# Side-chain changes in a nanobody designed against ThiS

The target is the thiamine biosynthesis protein ThiS from Polyangiaceae.

Target sequence: MVVIELYGVARLRAGHDHVEVEASSLGEAIQALGARCPALSPHVVEGPRLSPSYLVAVNGRHLTADPDTPLAEGDVVVLLSADAGG

Starting nanobody, numbered sequentially along the chain: QVQLQESGGGLVQAGGSLRLTCALSERNPRIVMLGWFRQPPGKEREFVASLIVIIDAAHYTDSVKGRFTISRDNAENTLYLQMNSLKTEDTAVYYCAALELLPGVTTAPYNYWGQGTQVTVSS

Here is the predicted structure of the unmutated complex.
């Protein structure tokens, strides 16, 4: 399981602080997130892709929006808006 | 260019505590993550803790959870690492790091690094 942590607008739209999904890539995780939380589409997620104004931090180690980013069991993915309030 | 300067390292007995400080030379609104890494003797540099600036969300490597706390003082432009219950395996050079996210970039590593401060934990 991968943990997706939600903040700001994404947290409000989803109604959850976090969601756990099975995924081996960011694209799989984002697709599962959208299925679990339909209110995030299309403003935050669309299929396996993040909206252009979003990216993730993976285990606090780097930022990425690449759906091919590999994920492993127990990874923590923090969903962040790259558009600081704008 | 932001510059990072660590301080607070030293020699401490196992079970003891140290607080590391990282001074940032300037404010940069594009810095979105701050972090601590360490390089144990004879090993590669490894992740210790990070702070996502906007939301104050902290993440830790498993071996330090419950013992180390990352925090910052925005007014002083300073990042901290409080290290409690230190073990000999915590012996390393500790590095402060910052991640600047440039416009249009979709993947970014930590791109600013300090010089490091030595922490030595004796038994």
């Amino acid at each position: 399981m991968v943990v997706i942590e939600l903040y700001g607008v994404a947290r409000l739209r989803a109604g959850h602080d976090h969601v756990e999904v099975e995924a081996s890539s960011l694209g799989e995780a984002i697709q599962a997130l959208g299925a679990r939380c339909p209110a995030l589409s299309p403003h935050v997620v669309e299929g396996p892709r993040l909206s252009p104004s979003y990216l993730v931090a993976v285990n606090g180690r780097h930022l990425t929006a690449d759906p091919d980013t590999p994920l492993a069991e127990g990874d923590v993915v923090v969903l962040l808006s790259a558009d600081a309030g704008g | 260019q932001v510059q990072l300067q660590e301080s607070g390292g030293g020699l401490v007995q196992a079970g003891g505590s140290l607080r590391l400080t990282c001074a940032l030379s300037e404010r940069n609104p594009r810095i979105v993550m701050l972090g601590w890494f360490r390089q144990p003797p004879g090993k590669e540099r490894e992740f210790v803790a990070s702070l996502i600036v906007i939301i104050d969300a902290a993440h830790y490597t498993d071996s330090v959870k419950g013992r180390f706390t990352i925090s910052r003082d925005n007014a002083e432009n300073t990042l901290y690492l409080q290290m409690n219950s230190l073990k000999t395996e915590d012996t390393a050079v500790y590095y402060c790091a910052a991640l600047e996210l440039l416009p249009g970039v979709t993947t970014a590593p930590y791109n600013y690094w300090g010089q490091g401060t030595q922490v030595t934990v004796s038994s």

All structures and binding changes described here are computational predictions, not measurements.

## Pro109Tyr

Pro109Tyr, in the binder's CDR3, raises computed binding. The proline has no lasting contact with ThiS, whereas the tyrosine rests against target His62. A broad aromatic ring probably offers the histidine a surface that proline cannot. This candidate becomes the parent sequence.

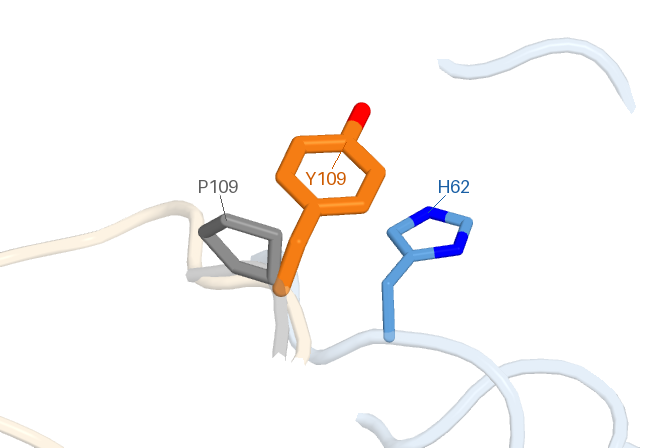
Pro109Tyr beside target His62, with the old side chain in gray, the new one in orange and the target in blue. Each close-up shows one of several predicted models, with close polar atoms joined by dashes; the text counts only contacts that most of the models share.

## Ser50Leu

The calculation strongly disfavors Ser50Leu in CDR2, and serine stays. Ser50 lies against target Gly60 and hydrogen-bonds to its backbone. The leucine candidate cannot be placed reliably on the target, so its contacts are unknown. Leucine's side chain cannot form that bond and may be too large for the space.

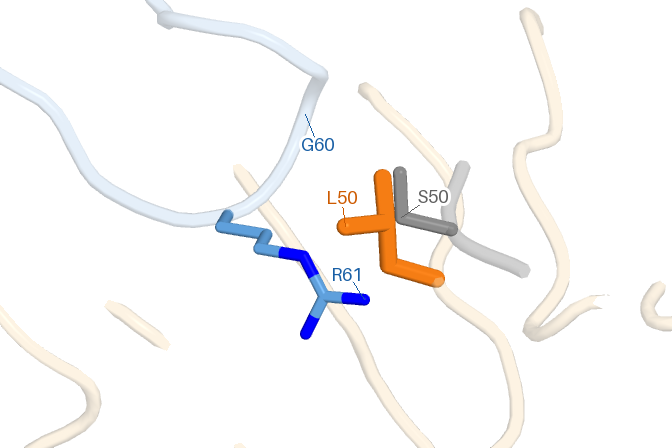
Ser50Leu with target Gly60 and Arg61.

## Thr106Glu

Thr106Glu in CDR3 leaves computed binding about the same and is not adopted here. Both residues make a backbone-to-backbone hydrogen bond with target Ala65. Glutamate adds packing against target Ala65 and Asp66, but brings its negative charge close to that of the aspartate, so gain and cost may cancel.

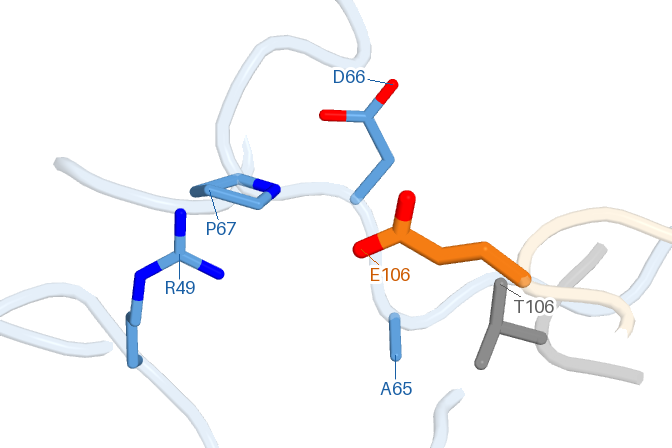
Thr106Glu with target Arg49, Ala65, Asp66 and Pro67.

## Met33Gln

With Met33Gln in CDR1, computed binding goes down. Methionine lies across target Gly60, His62 and Leu63, while glutamine instead hydrogen-bonds to the backbone of target Gly60 and Arg61. Elsewhere, binder Leu101 reaches target Ala82, and binder Tyr110 loses its packing against Arg61. The new bonds apparently do not repay the lost packing and the cost of taking an amide out of water.

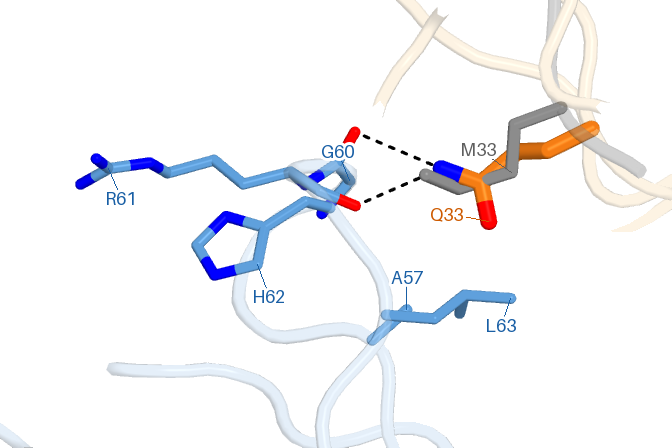
Met33Gln among target Gly60, Arg61, His62 and Leu63.

## Met33Phe

Met33Phe is predicted to destabilize the complex. The ring keeps methionine's partners and adds target Ala57 and Arg61, while binder Val32 meets target Leu63. These contacts do not explain the loss. Since both a polar amide and a rigid ring fare worse, the site may prefer a chain that is nonpolar and flexible. Methionine remains.

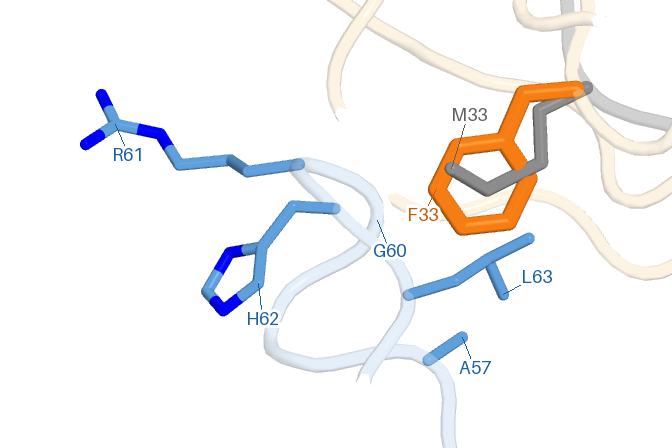
Met33Phe among target Ala57, Gly60, Arg61, His62 and Leu63.

## Ala57Gly

The calculation is largely indifferent to Ala57Gly in CDR2, so the parent sequence keeps alanine. Its methyl group only grazes target Tyr7, and glycine has no persistent partner, suggesting there is little to lose. Binder His59 gains contact with target Gly60, without evident benefit.

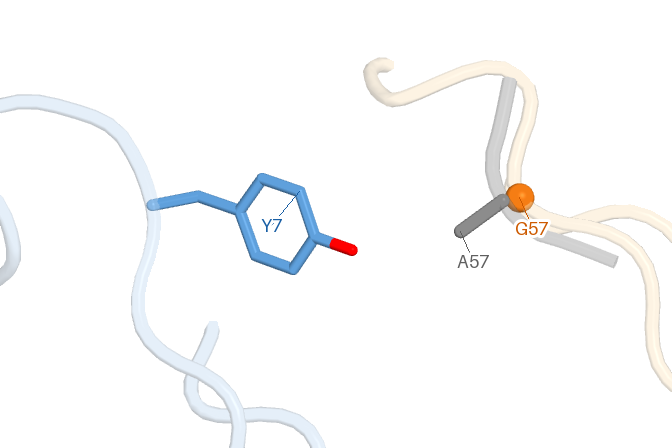
The binder's Ala57Gly change near target Tyr7.

## Tyr110Phe

Tyr110Phe in CDR3 is predicted to stabilize the complex and is carried forward. Removing the hydroxyl removes a hydrogen bond to the backbone of target Gly60, but the ring still lies against target Arg61. Binder His59 gains contact with Gly60 and leaves target Val76, while binder Ser50 stops packing against Gly60. The hydroxyl may cost more to strip of water than its bond returns, although the neighboring shifts could also matter.

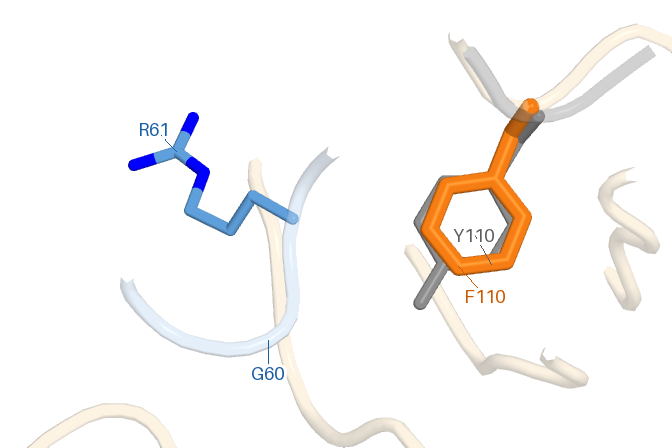
Tyr110Phe beside target Gly60 and Arg61.

## Ala108Met

Computed binding hardly moves with Ala108Met in CDR3, and alanine stays. Either residue hydrogen-bonds through its backbone to that of target Leu63. The longer side chain finds no partner, and binder Leu101 loses touch with target Leu55. This position seems to work through its main chain.

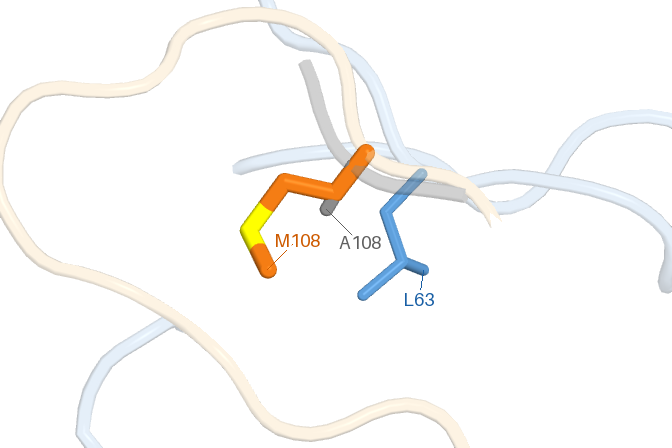
Ala108Met next to target Leu63.

## Ile52Val

Ile52Val in CDR2 lowers computed binding and is dropped. Isoleucine spans Val78 and Leu80 on a target strand, whereas valine, one carbon smaller, reaches only Leu80. The likely cost is poorer coverage of this hydrophobic patch.

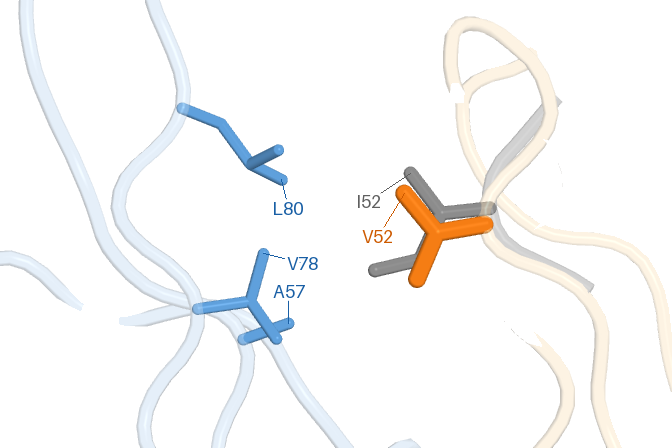
Ile52Val with target Ala57, Val78 and Leu80.

## Thr107Glu

Thr107Glu in CDR3 is neither favored nor disfavored by the calculation. Threonine hydrogen-bonds to target Thr64. Glutamate instead bonds to and leans against target His62, which also gains a hydrogen bond from binder Tyr109. One polar arrangement seems about as good as the other, and threonine is retained.

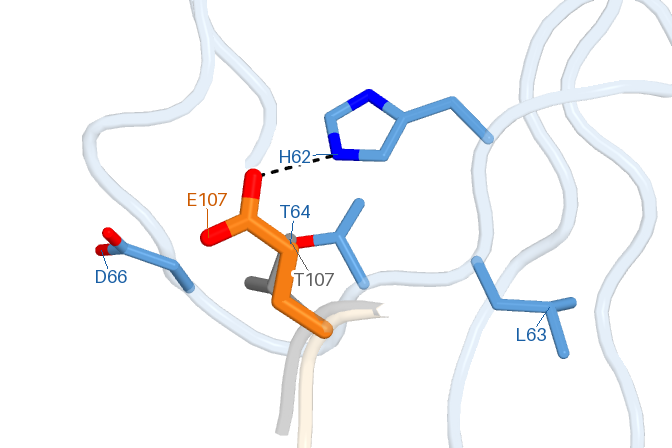
Thr107Glu with target His62, Leu63, Thr64 and Asp66.

## Ile55Val + Phe110Ile

The pair Ile55Val + Phe110Ile is disfavored by the calculation, and neither change is kept. In CDR2, valine preserves isoleucine's contact with target Tyr7 and adds target Leu80. In CDR3, Ile110 only brushes target Arg61, where phenylalanine has a steady contact. Losing a flat ring against arginine is a plausible cost, but neither change is tested alone.

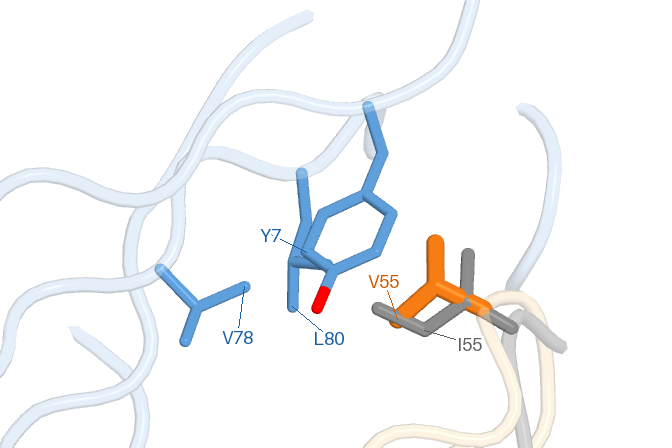
Ile55Val with target Tyr7, Val78 and Leu80.

## Ile54Phe

Ile54Phe in CDR2 makes little difference to computed binding and is set aside. Isoleucine has no regular target partner, while phenylalanine reaches target Leu80 and Gly85. The contacts do not show why this extra packing brings no gain.

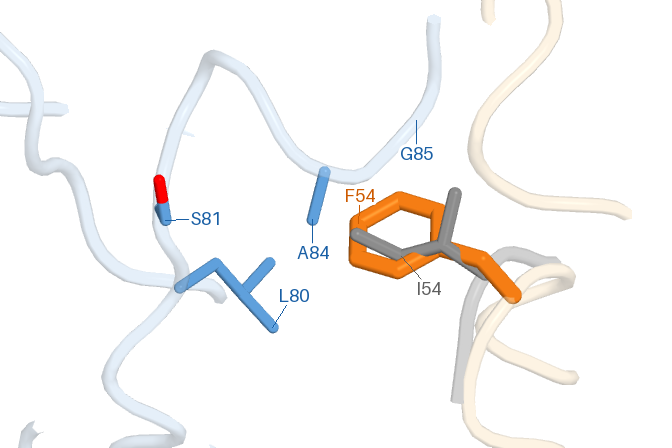
Ile54Phe near target Leu80, Ser81, Ala84 and Gly85.

## Ile55Phe

With Ile55Phe, the predicted stability of the complex stays about level. The ring holds the contact with target Tyr7 and extends to target Val78 and Leu80, and binder Ala57 settles against Tyr7. Binder Ile52 already covers Val78 and Leu80, so more bulk there may add little. The parent sequence is unchanged.

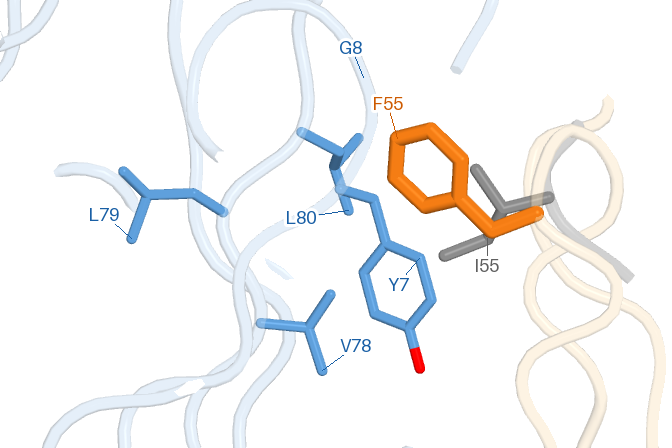
Ile55Phe beside target Tyr7, Val78 and Leu80.

## His59Leu

His59Leu in CDR2 is roughly neutral in the calculation, and histidine stays. Both side chains touch the target loop at Asn59 and Gly60, and leucine also meets target Val76. Histidine's polar ring therefore appears dispensable, though a nonpolar replacement offers no clear advantage.

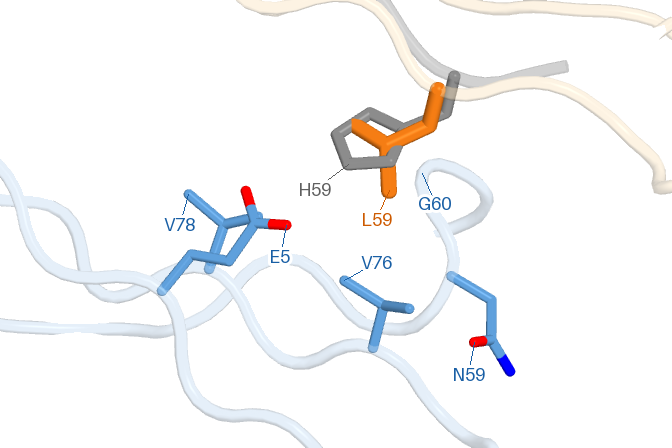
The binder's His59Leu change with target Asn59, Gly60 and Val76.

## Leu101Asp

Computed binding falls with Leu101Asp in CDR3, so leucine remains. It bridges target Leu55 and Leu63, whereas aspartate touches only Leu63. A short, charged side chain is probably a poor match for these nonpolar neighbors. New contacts from binder Ile54 to target Ala84 and from binder Leu99 to target His62 do not make up the difference.

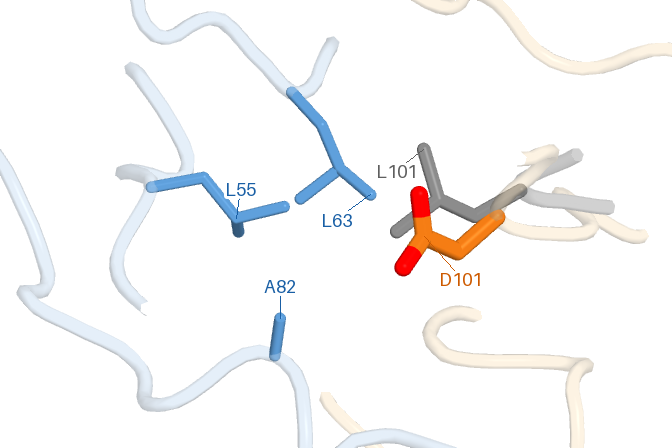
Leu101Asp with target Leu55, Leu63 and Ala82.

## Ile54Lys + Thr106Glu

The pair Ile54Lys + Thr106Glu is favored by the calculation, and both changes enter the parent sequence. Lysine reaches target Ala84, where isoleucine has no lasting contact. Glutamate again keeps the backbone bond to target Ala65 and adds packing against that residue and the like-charged target Asp66. Thr106Glu alone is neutral in an earlier parent sequence, which hints at a role for lysine or for the combination, but Ile54Lys is never tested separately.

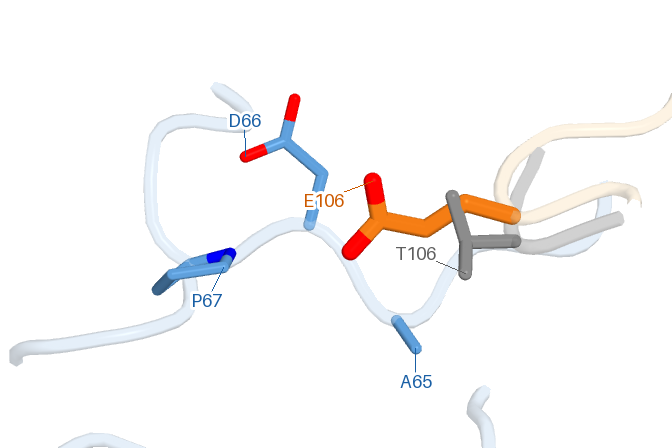
Thr106Glu beside target Ala65, Asp66 and Pro67.

## Ala57Arg

Ala57Arg in CDR2 sends computed binding up and is kept. Where alanine merely skims target Tyr7, arginine forms a salt bridge with target Glu5. Its length and positive charge probably let it use a partner that neither alanine nor glycine can reach.

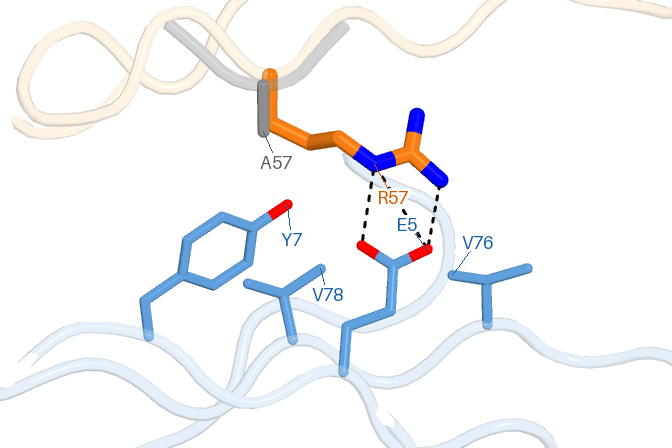
The binder's Ala57Arg change with target Glu5, Tyr7, Val76 and Val78.

## The resulting design

The best candidate overall carries Ile54Lys + Ala57Arg + Thr106Glu + Pro109Tyr + Tyr110Phe. Its computed binding is far above that of the starting nanobody, and its interface is predicted with confidence.

Final sequence: QVQLQESGGGLVQAGGSLRLTCALSERNPRIVMLGWFRQPPGKEREFVASLIVKIDRAHYTDSVKGRFTISRDNAENTLYLQMNSLKTEDTAVYYCAALELLPGVETAYFNYWGQGTQVTVSS

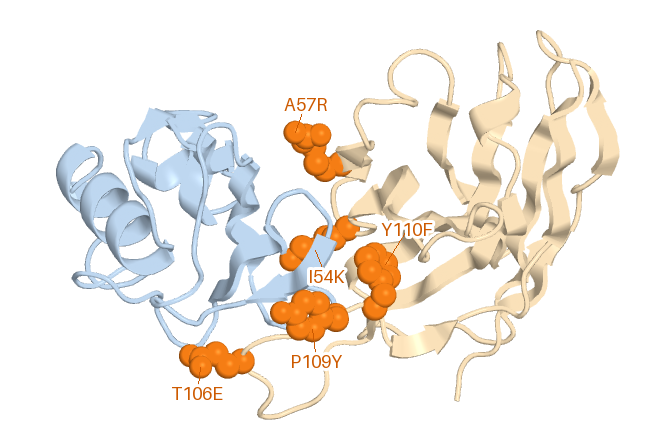
The whole final complex, with the target in pale blue, the binder in pale orange and side chains that differ from the start as orange spheres.

## What ThiS wants from a binder

The predictions favor nonpolar coverage of the target's Gly60 to Leu63 stretch and nearby strands. Binder Met33 supplies a flexible chain there, joined at Leu63 by binder Val32, Leu99 and Leu101. Binder Ile52 appears to need its full length to span target Val78 and Leu80. Aromatic rings are favored at binder positions 109 and 110, against target His62 and Arg61, and framework Phe47 also meets that arginine.

The favored design keeps the small, polar binder Ser50 bonded to target Gly60, and places a long, positive side chain at binder position 57 opposite target Glu5. Binder positions 106 and 108 pair with the target backbone and tolerate the replacements tried.

The calculations argue against bulk at binder position 50, an amide or ring at 33, shortening at 52 and negative charge at 101. Extra hydrophobic contact at 54, 55 or 59 brings no clear predicted gain, suggesting that fit and chemistry matter more here than simply touching more of the target.